Mutating an antibody Fv against a DUF4160 protein

Target, a DUF4160 domain-containing protein from Cyanophyceae: MATVLRIDGYIVRIWSNDHLPCHVHIFKDNGECVINLVGENGNPELREFYGMKRKEVAKAIRIVYEHQKQLIAEWNQIHGE

Starting Fv, numbered sequentially along each chain: VH: QVQLVQSGAEVKKPGSSVKVSCKASGGTDELAVDSWVRQAPGQGLEWMGWILPSFGTANYAQKFQGRVIITADESSNTAYMELNSLKSEDTAVYYCAKEPELLENVKSADIDDAFDIWGQGTMVTVSS VL: DIVLTQTPLSLPVSLGDQASISCRSSQSLLNSNGNNDLHWYLQKPGQSPKLLIYKGSNRFSGVPDRFSGSGSGTDFTLKISRVEAEDLGVYFCSQDLRGSPITFGAGTKLELK

Backbone model:
Amino acid sequence: MATVLRIDGYIVRIWSNDHLPCHVHIFKDNGECVINLVGENGNPELREFYGMKRKEVAKAIRIVYEHQKQLIAEWNQIHGE
Amino acid sequence: QVQLVQSGAEVKKPGSSVKVSCKASGGTDELAVDSWVRQAPGQGLEWMGWILPSFGTANYAQKFQGRVIITADESSNTAYMELNSLKSEDTAVYYCAKEPELLENVKSADIDDAFDIWGQGTMVTVSS
Amino acid sequence: DIVLTQTPLSLPVSLGDQASISCRSSQSLLNSNGNNDLHWYLQKPGQSPKLLIYKGSNRFSGVPDRFSGSGSGTDFTLKISRVEAEDLGVYFCSQDLRGSPITFGAGTKLELK
């Protein structure tokens, strides 16, 4: 598991042994959500979440959207292209 | 100054469905509706679910999971709550509600999750 | 689900009285940021609920200072220092603690004797 981004108290991580589709795990305090990466300009897809309020989930999705190019590159580097 | 205006009262038969609308107006926000809450006659308040309109994501109370669908149409600034397989126990006033606007310079620790604006309510009566 | 127990369920008062309403939570509402995720609403007859107090003790914009919220963890109190006619109605506490569905207390009806 690799931390690939830290911003505003959110921690974005990629598991080294995880499966497609391309996705990230986003943590805030004891909460987590899993967000699928769709493409540089696509809308990320919330797959599931736990222990987060509505606005925290919204901010997590926005962080992923704003950094999606970087996160896709990090995924490809970790899992091979 | 956001206002939430809901569709009119409805009378439904058991087993049917109802779809209540909630239009946000008077503000500069995109879509302001965040949650749906109901109140049976003479009873307390019961949260049904919330929505993230920009992402199409909804979260429902377990009691309503499988029967409720909450959606939004950003182009019309309108949210919808659809309740299926209606029973007499679903007779209630249904409210849409919103949380306070999140200011850009507000730290995440200052996020407020209370409902500051409510629609006027929509009475749904389920009777045979 | 987190259960909120309000007492009393009915509170008869005279105008000018001090009123006190209790909300007890089945779990601590103190979040990891040190805030209590407990809010108070007033529903006047024939109206929608209106927010009074958020995060235990913060008055919402436009709420008179005769309203105050206190408490932490599991025990919370709403006080009205001098009841006015516009304060009559049903008071609800509500919680939105992370990881739990939003729930409401059963309500406390503030009414004239």
């Amino acid at each position: 598991m690799a931390t690939v981004l830290r911003i505003d108290g959110y921690i974005v991580r990629i598991w080294s042994n995880d499966h497609l589709p391309c996705h990230v795990h986003i943590f805030k305090d004891n909460g987590e959500c899993v967000i699928n990466l769709v493409g540089e300009n696509g809308n990320p897809e919330l797959r599931e979440f736990y222990g987060m309020k509505r606005k925290e989930v919204a901010k997590a999705i926005r962080i992923v959207y704003e950094h999606q190019k970087q996160l896709i590159a990090e995924w490809n580097q970790i899992h091979g292209e | 100054q956001v206002q939430l205006v809901q569709s009119g009262a409805e009378v439904k038969k058991p087993g049917s469905s109802v779809k209540v609308s909630c239009k946000a107006s008077g503000g500069t926000d995109e879509l302001a509706v965040d949650s749906w809450v109901r109140q049976a006659p003479g009873q307390g308040l019961e949260w049904m679910g919330w929505i993230l309109p920009s992402f199409g994501t909804a979260n429902y109370a377990q009691k309503f999971q499988g029967r409720v669908i909450i959606t939004a149409d950003e182009s019309s600034n309108t949210a919808y709550m659809e309740l299926n397989s209606l029973k007499s126990e679903d007779t209630a006033v249904y409210y849409c509600a919103k949380e306070p606007e999140l200011l850009e310079n507000v730290k995440s620790a200052d996020i407020d999750d209370a409902f500051d604006i409510w629609g006027q309510g929509t009475m749904v009566t389920v009777s045979s | 689900d987190i259960v909120l127990t309000q007492t009393p369920l009915s509170l008869p008062v005279s105008l000018g009285d001090q009123a006190s309403i209790s909300c007890r939570s089945s779990q601590s509402l103190l979040n990891s940021n040190g805030n209590n995720d407990l809010h108070w609403y007033l529903q006047k007859p024939g109206q929608s609920p209106k927010l009074l107090i958020y995060k235990g003790s913060n008055r919402f914009s436009g709420v008179p200072d005769r309203f105050s919220g206190s408490g932490s963890g599991t025990d919370f109190t709403l006080k009205i220092s001098r009841v006015e006619a516009e304060d009559l109605g049903v008071y609800f506490c509500s919680q939105d603690l992370r990881g739990s569905p939003i729930t409401f207390g059963a309500g406390t009806k503030l009414e004239l004797k």

Every structure and binding change here is a computed prediction, unconfirmed by measurement.

Problem: Are VH L52E and D113N likely to make the starting design, our first incumbent, stickier toward the target?

Solution: No, likely far less sticky. The variant has no reliable modelled pose. VH L52 in CDR-H2 packed against target R54, V57 and A58, where a charge may be costly to bury. Neutralizing D113 in CDR-H3 also precludes its salt bridge to target K53.

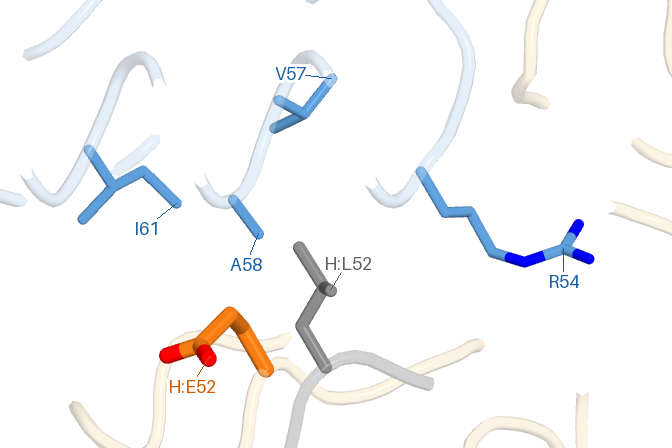
VH L52E near target R54, V57, A58 and I61, with the old side chain gray, the new orange and the target blue. Only one of the repeated predictions is pictured each time, with dashes for its possible hydrogen bonds; the text goes by what most predictions agree on, which may be fewer bonds.

Problem: In which direction do VH F55K and D113R push predicted binding?

Solution: Sharply downward. Again no dependable pose emerges. Lysine probably suits target A58 and I61 less than the CDR-H2 phenylalanine did, and arginine may repel target K53, which aspartate attracted.

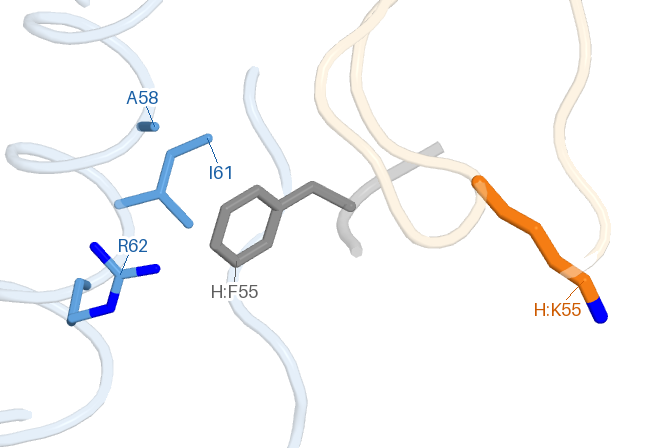
VH F55K, laid onto the incumbent's pose, near target A58, I61 and R62.

Problem: Does the VH W50Q, VL D96R variant gain or lose predicted affinity?

Solution: It loses a great deal. Its placement is uncertain, but glutamine lacks the broad ring that lay against target F49 and R54, and D96R reverses a CDR-L3 charge that paired with target K53. Either could be responsible.

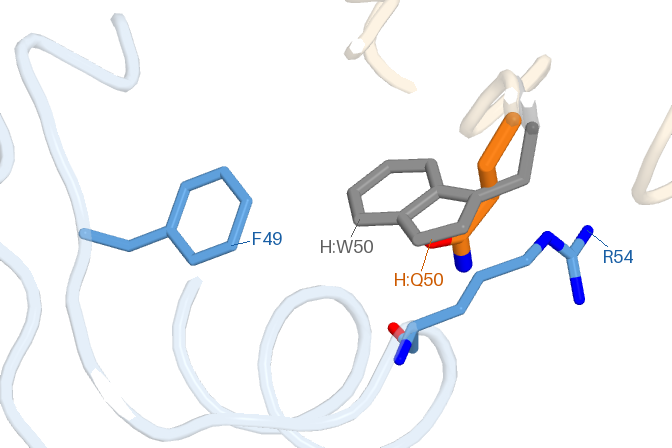
VH W50Q, laid onto the incumbent's pose, near target F49 and R54.

Problem: Claim: the VH L52A, E99Q variant is a better predicted binder than the incumbent. Agree or disagree?

Solution: Disagree; it is predicted to bind worse. The pose shifts, and alanine only grazes target L46, leaving leucine's helix contacts behind. Glutamine in CDR-H3 touches target R54 but cannot keep glutamate's salt bridges to R54 and K55. Lost bulk and lost charge may both matter.

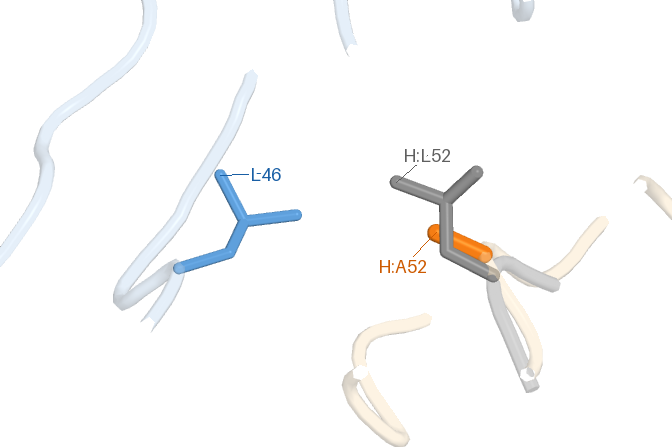
VH L52A near target L46, with the old binder laid onto the new pose.

Problem: Do VH T57H and VL S32L favour or disfavour modelled binding?

Solution: They do neither. In a shifted pose, histidine trades target L46 for E45, I61 and a hydrogen bond to the P44 backbone. Leucine forfeits serine's hydrogen bond to target D29. VH E30 gains a salt bridge to target R62 while VH D34 loses its own to R54, so the changes may cancel.

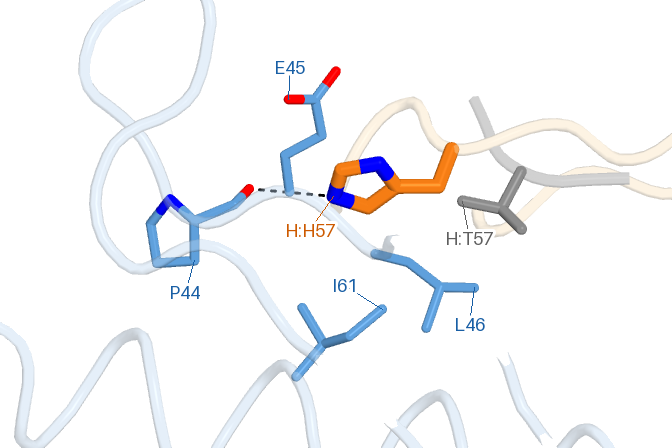
VH T57H near target P44, E45, L46 and I61.

Problem: What happens to predicted affinity when VL R98P and G99D are introduced?

Solution: It rises, and this variant becomes the incumbent. In CDR-L3, proline still rests on target G51 and K53, though arginine's salt bridge to E56 and hydrogen bond to G51 disappear. Aspartate now bonds to that G51 backbone and packs against target Y50. A stiffer, less positive loop may suit this lysine-rich surface.

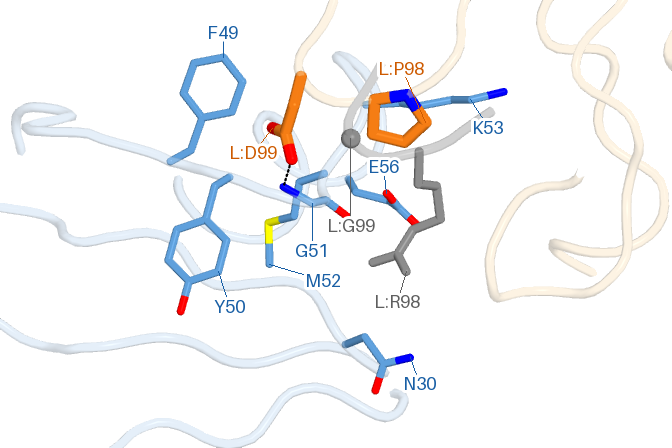
VL R98P and G99D near target Y50, G51, K53 and E56.

Problem: Are VL D37A and D96S likely to make the binder stickier?

Solution: No, likely much less sticky. Each aspartate formed a salt bridge with target K53; alanine makes no lasting contact and serine merely brushes target R54. VH D112 picks up K53, apparently without making good the loss.

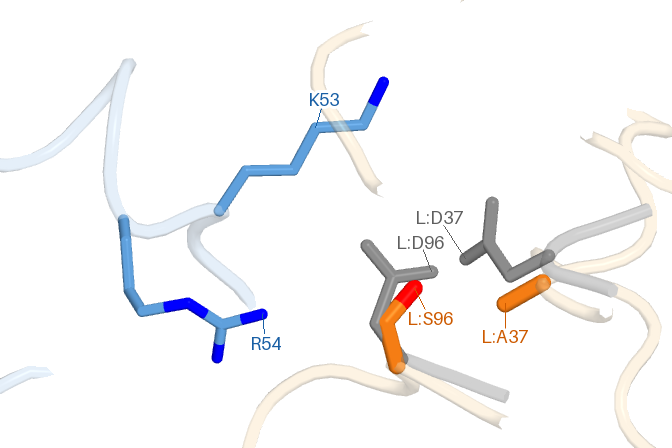
VL D37A and D96S near target K53 and R54.

Problem: Which way do VH T57I and VL D99G push predicted binding?

Solution: Nowhere; it stays about level. Isoleucine meets target L46 as threonine did. Glycine surrenders the Y50 packing and G51 hydrogen bond, while VL S32 bonds to target D29. VL D99 thus seems dispensable in this combination.

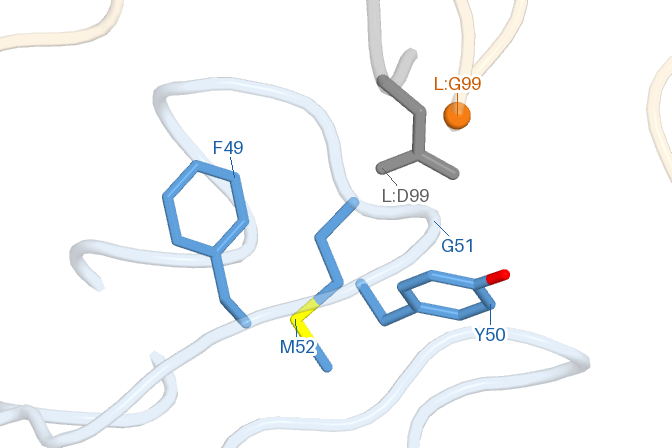
VL D99G near target F49, Y50, G51 and M52.

Problem: Does the VL N33K, S100Y variant gain or lose predicted affinity?

Solution: It gains, becoming the incumbent. Neither original residue held the target steadily, nor does the tyrosine. The CDR-L1 lysine forms salt bridges with target D29 and E56, despite nearby target K28. That pairing is the likelier cause, though it is not tested alone.

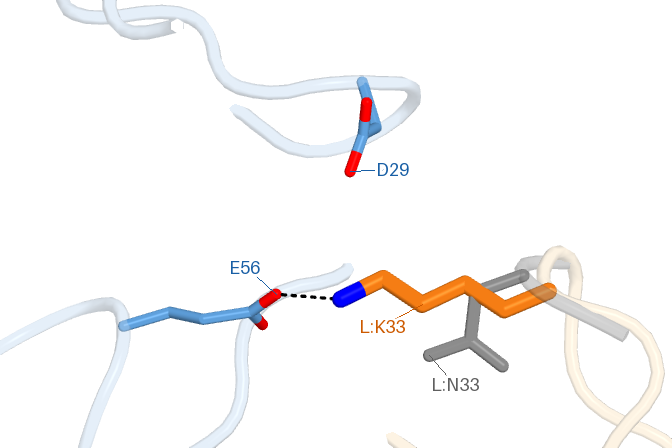
VL N33K near target D29 and E56.

Problem: Claim: VH D112Y with VL D99F beats the incumbent in predicted binding. Agree or disagree?

Solution: Disagree; it is predicted to bind far worse. Phenylalanine packs against target Y50 and G51 without aspartate's hydrogen bond, and VL K33 loses target E56. VH 112 hardly touches the target before or after. Removing negative charges near a basic surface may explain what these modest contact changes do not.

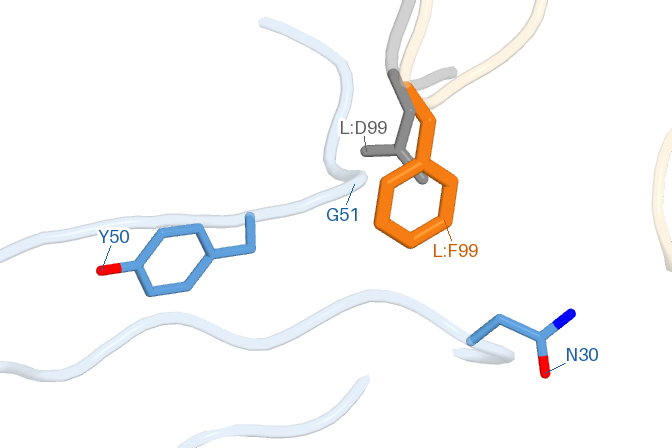
VL D99F near target N30, Y50 and G51, with the old binder laid onto the new pose.

Problem: Do VL D37S and D96Y favour or disfavour modelled binding?

Solution: Neither, on balance. Their salt bridges to target K53 vanish, but serine hydrogen-bonds to that lysine. Y96 packs against it, bonds to it through the main chain, and hydrogen-bonds to the target R54 backbone. Neutral groups can apparently substitute when they keep K53 engaged.

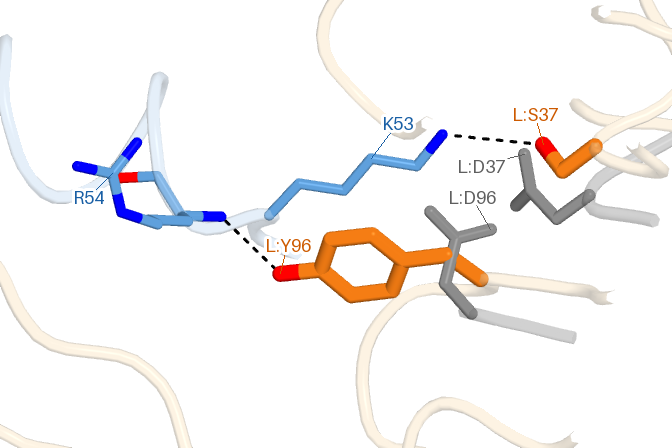
VL D37S and D96Y near target K53 and R54.

Problem: What happens to predicted affinity with VH L52I and L102D?

Solution: It rises, and both mutations join the incumbent. Isoleucine keeps target V57 and A58 but releases R54, against which VH E99 now packs. VH F55 and T57 reach target N43 and I61, respectively. D102 makes no stable contact where leucine grazed target K55. Better seating or long-range attraction could each contribute.

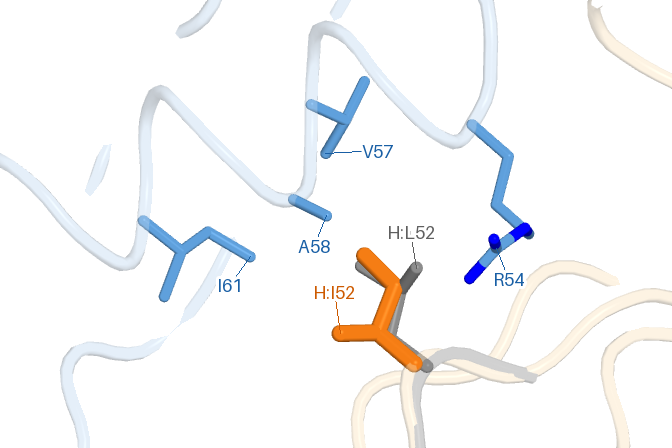
VH L52I near target R54, V57, A58 and I61.

Problem: Are VH F55L and VL D96F likely to make the binder stickier?

Solution: No, likely far less sticky. VH F55 spanned target N43, P44, I61, R62 and Y65; leucine retains only I61. VL F96 loses the salt bridge to target K53 and, lacking a hydroxyl, cannot hydrogen-bond as tyrosine's side chain can. Both losses plausibly count.

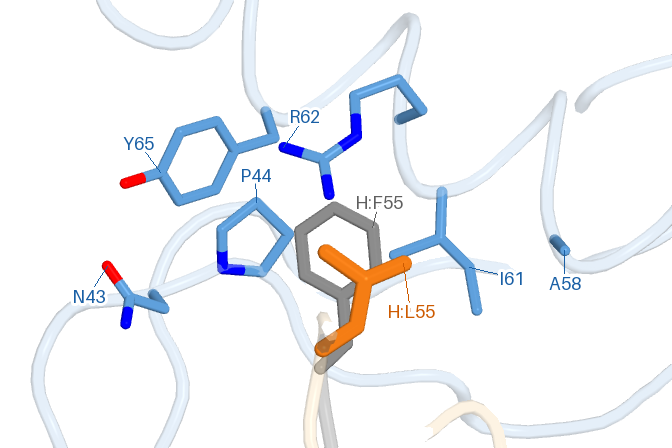
VH F55L near target N43, P44, I61, R62 and Y65.

Problem: In which direction do VH D110P and VL P98A push predicted binding?

Solution: Nowhere much. VH 110 has no persistent contact either way. Alanine keeps target G51 and lets go of K53, which gains a hydrogen bond from the VL D96 backbone. Proline itself seems unnecessary here.

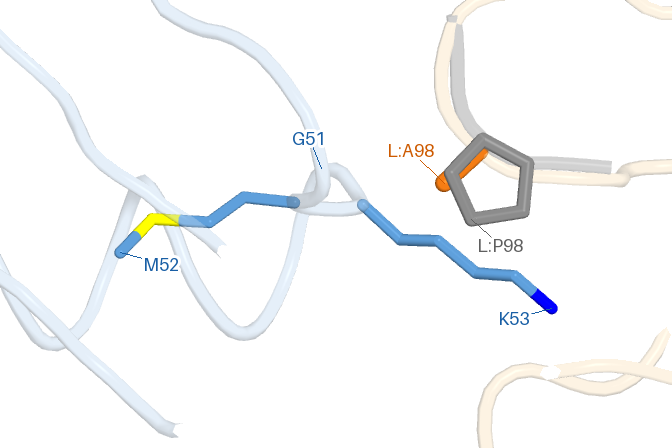
VL P98A near target G51, M52 and K53.

Problem: Does the VH E99D, VL D37S variant gain or lose predicted affinity?

Solution: Neither; it is essentially unchanged. The shorter acid preserves the salt bridge to target R54. VL 37 and D96 lose their salt bridges to target K53, but VH D113 forms one, perhaps compensating.

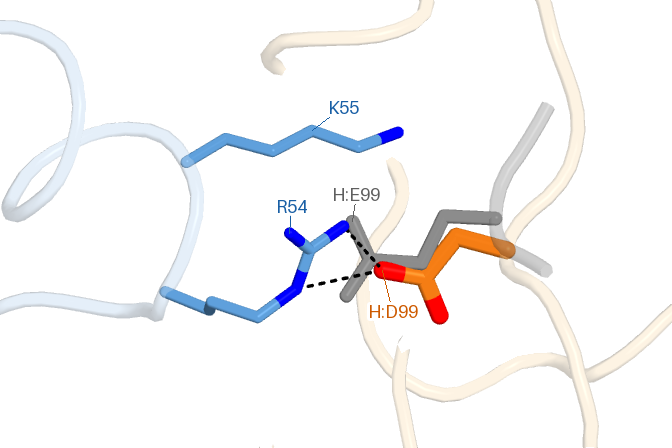
VH E99D near target R54 and K55.

The best design carries VH L52I and L102D with VL N33K, R98P, G99D and S100Y. It has a confidently modelled interface and is predicted to bind far better than the start.

Final sequence: VH: QVQLVQSGAEVKKPGSSVKVSCKASGGTDELAVDSWVRQAPGQGLEWMGWIIPSFGTANYAQKFQGRVIITADESSNTAYMELNSLKSEDTAVYYCAKEPEDLENVKSADIDDAFDIWGQGTMVTVSS VL: DIVLTQTPLSLPVSLGDQASISCRSSQSLLNSKGNNDLHWYLQKPGQSPKLLIYKGSNRFSGVPDRFSGSGSGTDFTLKISRVEAEDLGVYFCSQDLPDYPITFGAGTKLELK

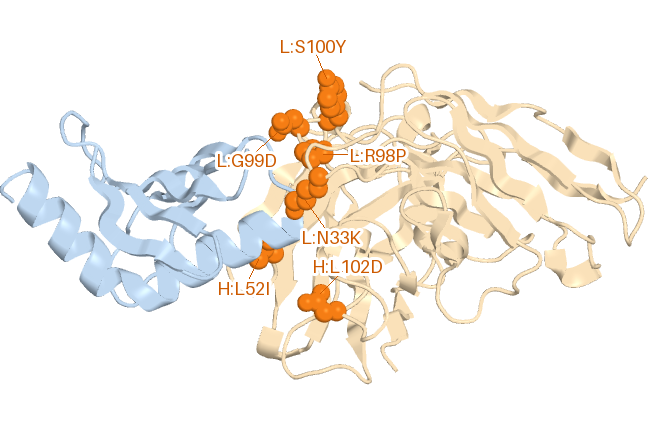
The final complex, target pale blue and binder pale orange, with mutated side chains as orange spheres.

Although paired mutations leave individual credit uncertain, the predictions favour acids around the target's basic stretch: VL D37 and D96 for K53, and VH D34 and an acid at VH 99 for R54. Serine with tyrosine at VL 37 and 96 is tolerated. Beside the target's helix and F49, they favour large hydrophobic side chains: tryptophan at VH 50, isoleucine at VH 52 and phenylalanine at VH 55. They also favour lysine at VL 33, facing target D29 and E56, and a compact residue at VL 98.

The predictions disfavour shrinking or charging the CDR-H2 hydrophobic residues, putting arginine at VL 96 or VH 113, combining aromatics at VH 112 and VL 99, and stripping polar partners from target K53 without adequate replacement.